Redesigning a nanobody against a HicB-like antitoxin, one candidate at a time

The target is the HicB-like antitoxin of toxin-antitoxin system domain-containing protein, from Alphaproteobacteria; the sequence shown may be one domain of it.

Target sequence: MPDVTYYVALPFLIDEDGSPVAGAAEECQTSAAALRRAEMLAHGAGHIGAVAFSRSGDPLTGEFGDAKLLRTFGRVPPDLSAL

The binder is a nanobody, numbered here sequentially along the chain rather than by an antibody scheme.

Starting binder sequence: QVQLVESGGGLVQAGGSLRLSCAASGNDFSFYLMGWYRQTPGSQRELVATIKLVGGSYAGNTNYVDSVKGRFTISGDNAKNTVYLQMSSLKPEDTAVYYCNLKNLLRFRSDGYDYWGQGTQVTVSS

This is the structural model for those sequences.
Amino acid sequence: MPDVTYYVALPFLIDEDGSPVAGAAEECQTSAAALRRAEMLAHGAGHIGAVAFSRSGDPLTGEFGDAKLLRTFGRVPPDLSAL
Amino acid sequence: QVQLVESGGGLVQAGGSLRLSCAASGNDFSFYLMGWYRQTPGSQRELVATIKLVGGSYAGNTNYVDSVKGRFTISGDNAKNTVYLQMSSLKPEDTAVYYCNLKNLLRFRSDGYDYWGQGTQVTVSS
């Protein structure tokens, strides 16, 4: 019984060791907003890329499904499921 | 990494009150779903209450299981990264270990986004 879908724009950057890491994620109210924001974040200073994704679940039970990739921008880590 | 520490449990007479606290430590709290679950021996954990903590979200939503509505209140203090469960009109059936939970909903990960505290015992005597 998932009742809530939320949308996220998640940027990526390079840490001091040269490894890609997730930056500060932003919640968005719609898929379109997440797509626009992720695209903007991918071009932000210090960022190498970003993803827009959604996740659905029931906050009352705490049961949430897997993230659903909407789109990638720029360079993203090859295994998003570990981030 | 996030760590959760519960406190405030104990022994109380039926009709009494307790306030549980869950202090969170770690990095990013921009958008977390935090909650309290409880468990009795031989049963699965059951949800008690949830709150969405405001960091990058303004939805301030609270939710409760029906058996505690009107008696329990979940609240948060973002300055202290702490969530509270105010329990009033306690009944013997509220006796359980209460666990704090935090879900980091802003990561793509397919698993490992849940964090759980060690639990605090609440015992309500008749």

The structures and the outcomes described here are all computed, not measured: they are likely, but unverified, predictions from a structural model. Each candidate is compared with the template, meaning the best design so far, which at first is the starting binder.

The first candidate carries R107→Y, in CDR3. The edit is predicted to leave a weaker binder, so the template stays as it is. In the template, the backbone of R107 hydrogen-bonds to target R55 and its side chain packs against target L83. Y107 keeps both contacts. Nearby, binder S110 gains packing on target D66, while binder R109 loses a backbone hydrogen bond to R55. That lost bond may contribute, but the contacts at position 107 itself do not explain the drop.

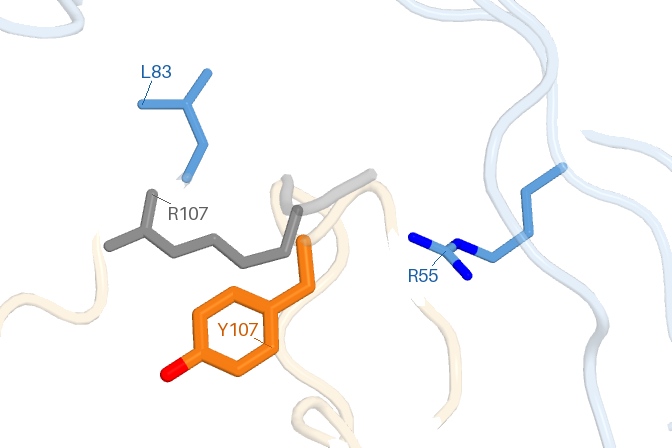
R107→Y, with the old binder laid onto the new pose, near target R55 and L83; the old side chain is gray, the new one orange and the target blue. Dashes in these pictures mark polar contacts in a single prediction; some don't hold up in repeat predictions, and the text doesn't count them.

The next candidate changes another CDR3 residue, K103→N. Our model suggests that this edit does not noticeably affect recognition of the target, and the template is kept. The K103 side chain hydrogen-bonds to the backbone of target G62 and packs on G62 and F64. The shorter N103 makes only light contact with those two residues. Elsewhere, the side chain of binder Y37 picks up a hydrogen bond to the backbone of target P59, which may offset what is lost at 103.

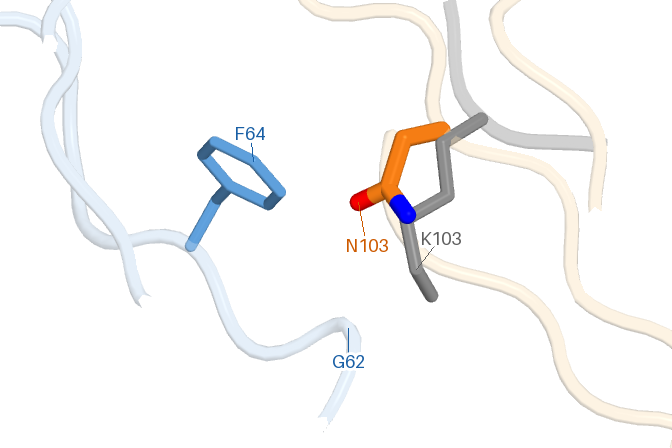
K103→N beside target G62 and F64.

F108→L is also a CDR3 edit. Taken on its own, it appears to disfavor binding in the model, though this call is only probable; the template does not change. F108 sits among target F53, A67, L69 and L80, and its backbone bonds with R55 and L83. L108 still packs on F53, A67 and L80, but loses L69, and its backbone now pairs with A67 instead. Leucine is greasy like phenylalanine, but smaller and not aromatic, so it probably fills this nonpolar pocket less well.

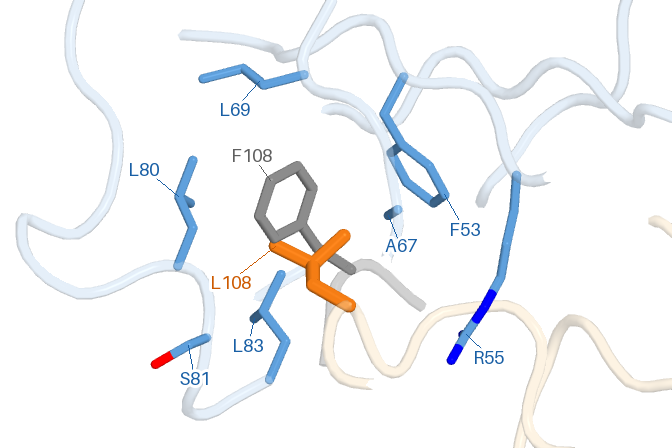
F108→L among target F53, A67, L69, L80 and L83.

Two edits arrive together in the next candidate: F31→L in CDR1 and N104→P in CDR3. The double variant's affinity for the target is predicted to fall sharply, and the template stands. F31 packs on target Y6 and E27, whereas N104 has no steady contact with the target. The model cannot place either new side chain with confidence, so there are no new contacts to read. Proline stiffens a backbone, which may not suit the CDR3 loop, but this candidate cannot show which edit does the harm.

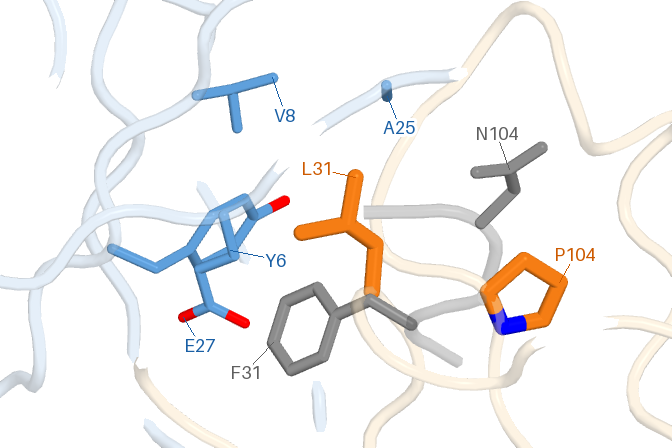
F31→L, from the candidate that also carries N104→P, near target Y6, V8, A25 and E27.

L33→P places a proline in CDR1. The edit is predicted to leave a binder that is probably weaker, and the template is retained. L33 has no steady contact with the target. P33 does pack on target Y6, and binder K52 also comes to pack there. On contacts alone this looks like a gain, so they do not explain the result. One possibility is that the rigid proline disturbs the shape of the loop.

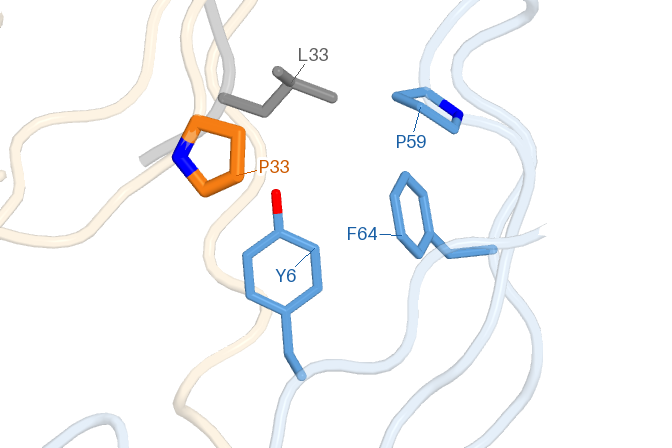
L33→P near target Y6, P59 and F64.

The next candidate pairs two CDR3 edits, L105→E and R107→V. Our model suggests that the pair severely hinders recognition of the target; the template is unchanged. L105 packs on target Y6 and F64, and its backbone hydrogen-bonds to Y6. R107 has the contacts with R55 and L83 already described. Neither replacement is placed confidently. A negative charge set against two aromatic rings is a likely source of trouble, but the effect of R107→V is not separated from it.

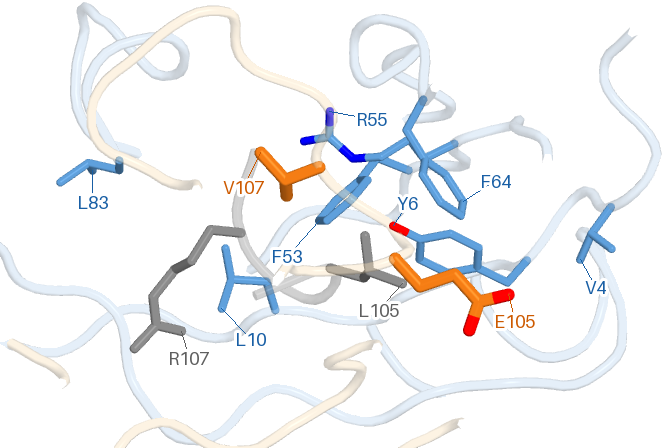
L105→E and R107→V, laid onto the earlier design's pose, near target Y6, R55, F64 and L83.

L105→H and F108→Y are tried together next, again in CDR3. Taken as a pair, they appear in the model to disfavor binding strongly, and the template remains. Both positions hold nonpolar side chains against nonpolar or aromatic target residues: L105 on Y6 and F64, F108 on F53, A67, L69 and L80. Histidine and tyrosine each bring polar groups into those surroundings, which may be costly. Neither is confidently placed, and the pair does not reveal which edit matters more.

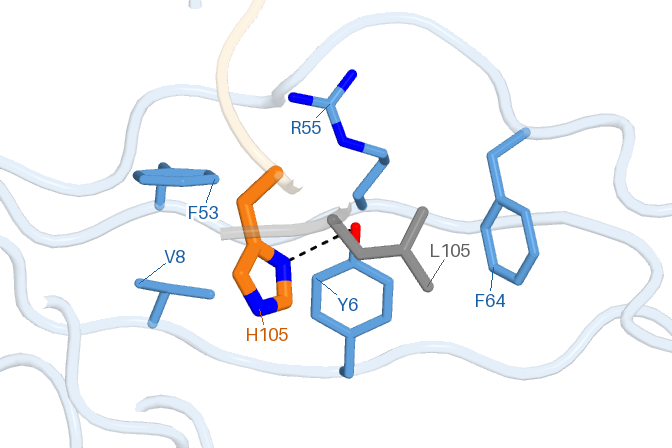
L105→H, from the candidate that also carries F108→Y, near target Y6, V8, R55 and F64.

R107→D returns to a CDR3 position seen before. The variant's predicted affinity for the target decreases, so the template is kept. The edit replaces a long, positively charged side chain with a short, negatively charged one. The model gives D107 no confident placement, leaving the fate of the R55 and L83 contacts unknown. Aspartate is too short to cover L83 as arginine can, which may be part of the cost.

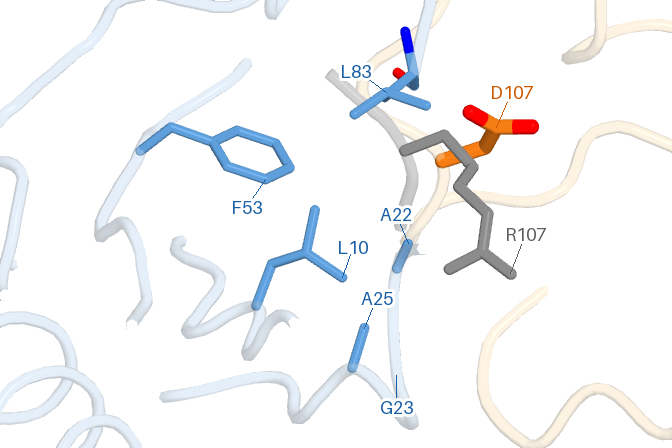
R107→D, laid onto the earlier design's pose, near target F53, A25 and L83.

N104→D changes a CDR3 residue that has no steady contact with the target. The edit is predicted to leave a much stronger binder, and it becomes part of the template. D104 itself only grazes target R55, whose positive charge should suit it. The larger changes are nearby: K103 leaves G62 and F64 to pack on target E63 and form a salt bridge with it, and the side chain of binder N63 hydrogen-bonds to the backbone of P59. The gain plausibly comes from this rearrangement more than from any contact D104 makes.

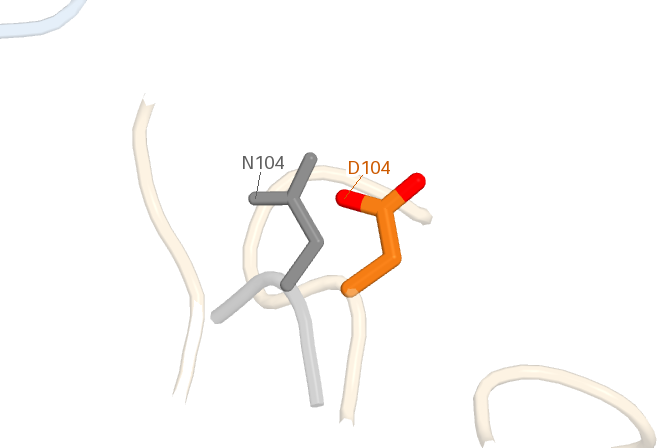
N104→D in CDR3, where no target residue lies close enough to be drawn.

With D104 now in the template, the next candidate combines L105→I and D114→E, both in CDR3. Our model suggests that the two edits together severely hinder recognition of the target, and the template is not updated. I105 still packs on Y6, R55 and F64 and keeps its backbone bond to R55, but loses the one to Y6. D114 sits close to target E63, a like charge; E114 has no steady contact. K103, L106 and F108 each gain some packing, while F31 loses its packing on Y6 and V8, and N63 loses its bond to P59. Those losses may outweigh the gains, but the two edits cannot be told apart.

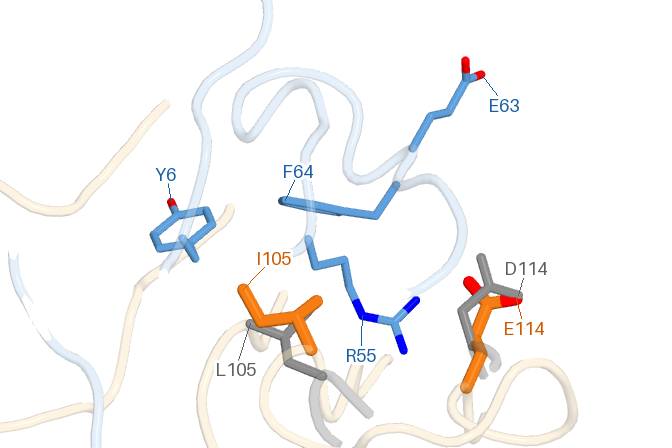
L105→I and D114→E near target Y6, R55, E63 and F64.

L106→R puts a charged side chain in the middle of CDR3. Taken on its own, this edit appears to disfavor binding in the model, and the template stays. L106 packs on target A25 and F53. R106 packs on L10 and A25 instead, and its side chain hydrogen-bonds to the backbone of G23. L33 and F108 gain packing, but L105 loses its backbone bond to Y6. The new hydrogen bond probably does not repay the cost of pressing a positive charge against nonpolar residues.

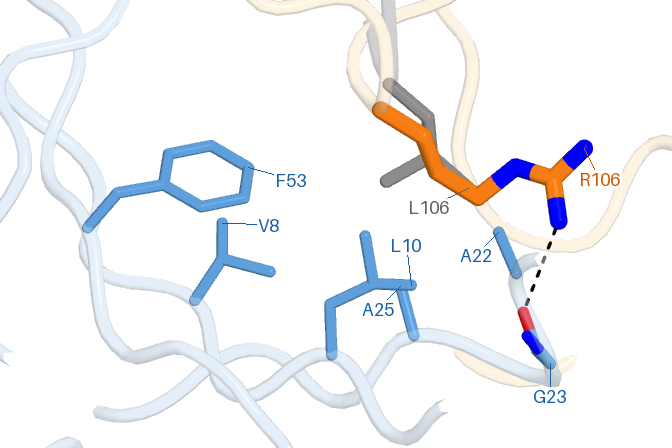
L106→R near target L10, G23, A25 and F53.

L106→A trims the same CDR3 side chain instead. The variant's affinity is predicted to be maintained, and the template is not replaced. A106 makes only light contact with L10, A25, F53 and R55. Binder S30 gains packing on target A24 and a side-chain hydrogen bond to the backbone of A25, and F108 gains L69. Against that, F108 loses L83 and Y113 loses its packing on R55. The gains and losses may roughly cancel.

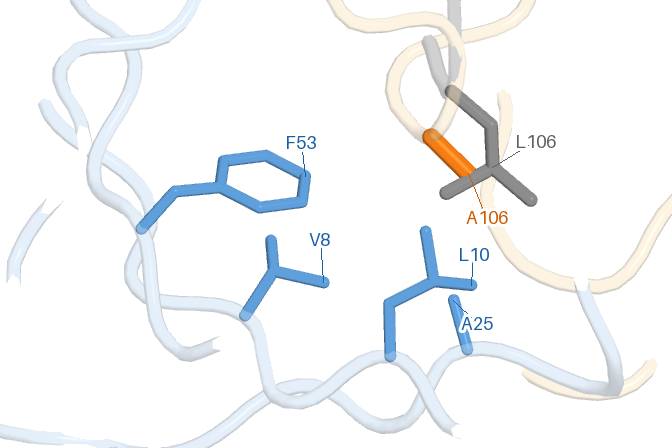
L106→A near target L10, A25 and F53.

K103→R exchanges one positively charged CDR3 side chain for another. The edit is predicted to leave a far weaker binder, and the template holds. In the D104 template, K103 packs on E63 and forms a salt bridge with it. R103 gives up both and returns to G62, packing there and bonding to its backbone. Y113 also loses a hydrogen bond to E63. Since the charge is the same, the size and shape of the side chain probably decide whether it pairs with E63.

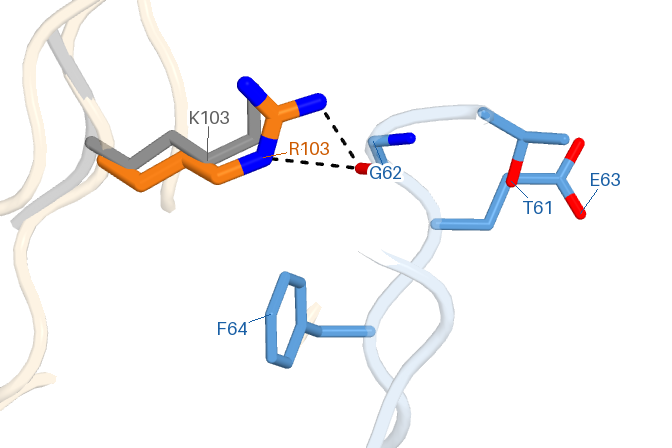
K103→R near target T61, G62, E63 and F64.

The next candidate joins G55→N in CDR2 with L106→V in CDR3. Our model suggests that the two edits together enhance recognition of the target, and both enter the template. G55 has no steady contact; N55 just brushes target A25. V106 packs on L10 where L106 packed on A25 and F53. S30 gains its contacts with A24 and A25, and F108 gains L69. Those same gains accompany L106→A without any predicted improvement, so they cannot be the whole explanation, and the credit cannot be divided between the two edits.

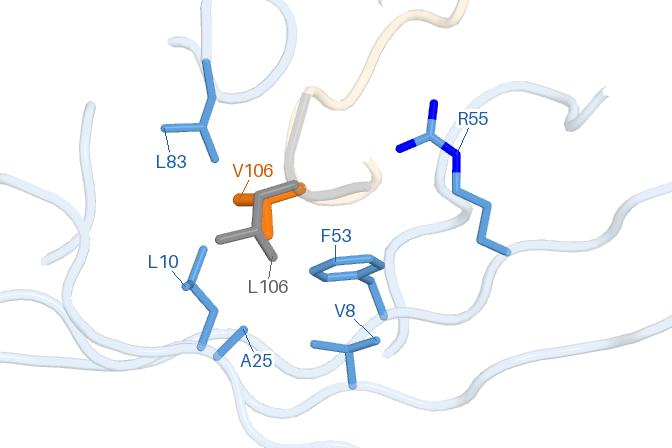
L106→V, from the candidate that also carries G55→N, near target L10, A25 and F53.

F108→T replaces the CDR3 aromatic with a small, polar side chain. Taken on its own, the edit appears in the model to disfavor binding strongly, and the template is unchanged. T108 still packs on A67 and L83, and its side chain hydrogen-bonds to the backbone of L80 and S81. It loses its packing on F53, L69 and L80, however, and its backbone pairing with L83. L105 also loses its backbone bond to R55 and its packing on F64. The new hydrogen bonds probably cannot replace so much buried nonpolar contact.

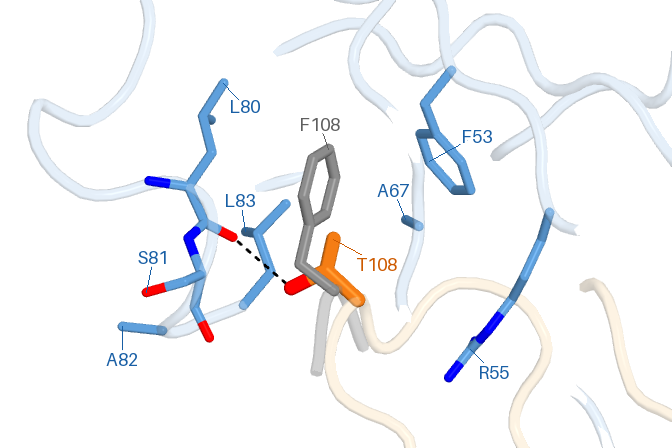
F108→T near target F53, A67, L80, S81 and L83.

V106→R tests arginine at position 106 in the current template. The variant's predicted affinity for the target falls steeply, and V106 is kept. R106 packs on L10 and A25 and its side chain bonds to the backbone of G23, the same contacts arginine makes when it replaces leucine here. As before, a positive charge in nonpolar surroundings is the likely problem.

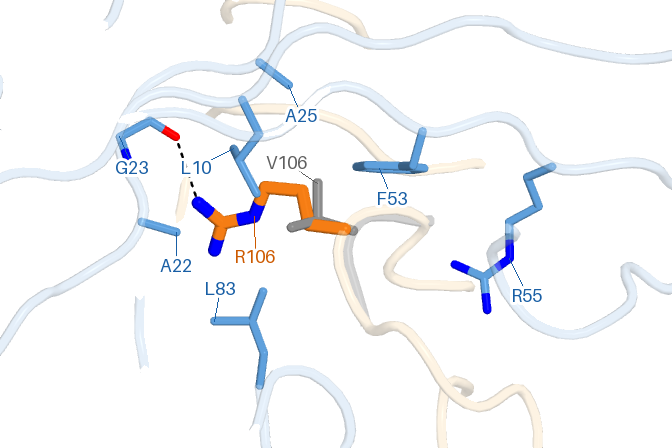
V106→R near target L10, G23, A25 and F53.

The last candidate makes F31→L, in CDR1, without a partner. The edit is predicted to leave an equally good binder, so the template is not replaced. F31 packs on Y6, V8 and E27; L31 keeps only Y6. R109 gains a backbone hydrogen bond to R55, which may compensate. That this edit is tolerated here hints that N104→P did much of the damage in the earlier pair, although the template was different then.

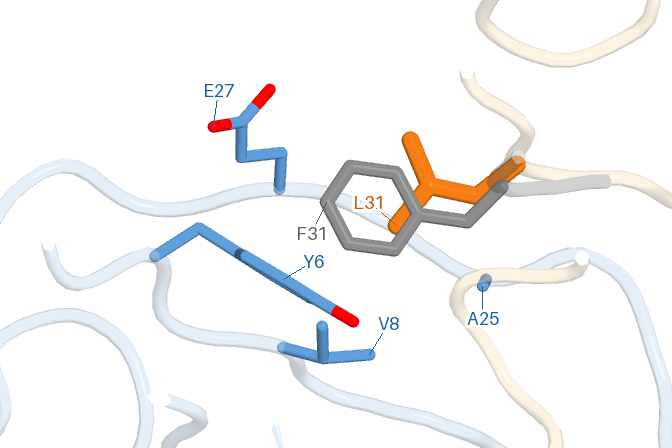
F31→L near target Y6, V8, A25 and E27.

The best design overall is therefore the starting binder with N104→D, G55→N and L106→V, predicted to bind far better than the start.

Best binder sequence: QVQLVESGGGLVQAGGSLRLSCAASGNDFSFYLMGWYRQTPGSQRELVATIKLVNGSYAGNTNYVDSVKGRFTISGDNAKNTVYLQMSSLKPEDTAVYYCNLKDLVRFRSDGYDYWGQGTQVTVSS

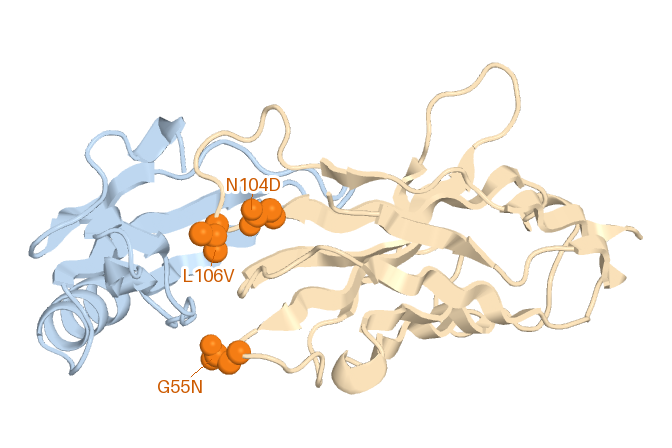
The whole complex, target pale blue and binder pale orange, with the side chains that differ from the start, at 55, 104 and 106, as orange spheres.

What the predictions favor for this target is a CDR3 that carries most of the interface, with greasy side chains at its center and well-placed charges at its edge. Position 108 wants a large aromatic: phenylalanine fills the pocket formed by F53, A67, L69, L80 and L83, leucine is probably worse and threonine much worse. Position 106 wants a modest nonpolar side chain facing L10 and A25. Alanine is tolerated, valine is part of the best design, and arginine does poorly in both templates. Leucine at 105 looks valuable against Y6 and F64, but every replacement there came with a second edit, so that lesson is less certain.

Among the charged positions, aspartate at 104 brings the clearest predicted gain. With it in place, lysine at 103 pairs with E63, and arginine is no substitute; in the starting binder, where that pairing is absent, asparagine serves about as well as lysine. Arginine is the best residue tried at 107, though the contacts do not fully show why. In CDR1, position 31 accepts phenylalanine or leucine against Y6. K52 in CDR2 forms a salt bridge with E27 and is worth keeping, though no edit tests it.

The things to avoid are charge or added polarity in the nonpolar center, shrinking the aromatic at 108, and, more tentatively, proline at 33 or 104.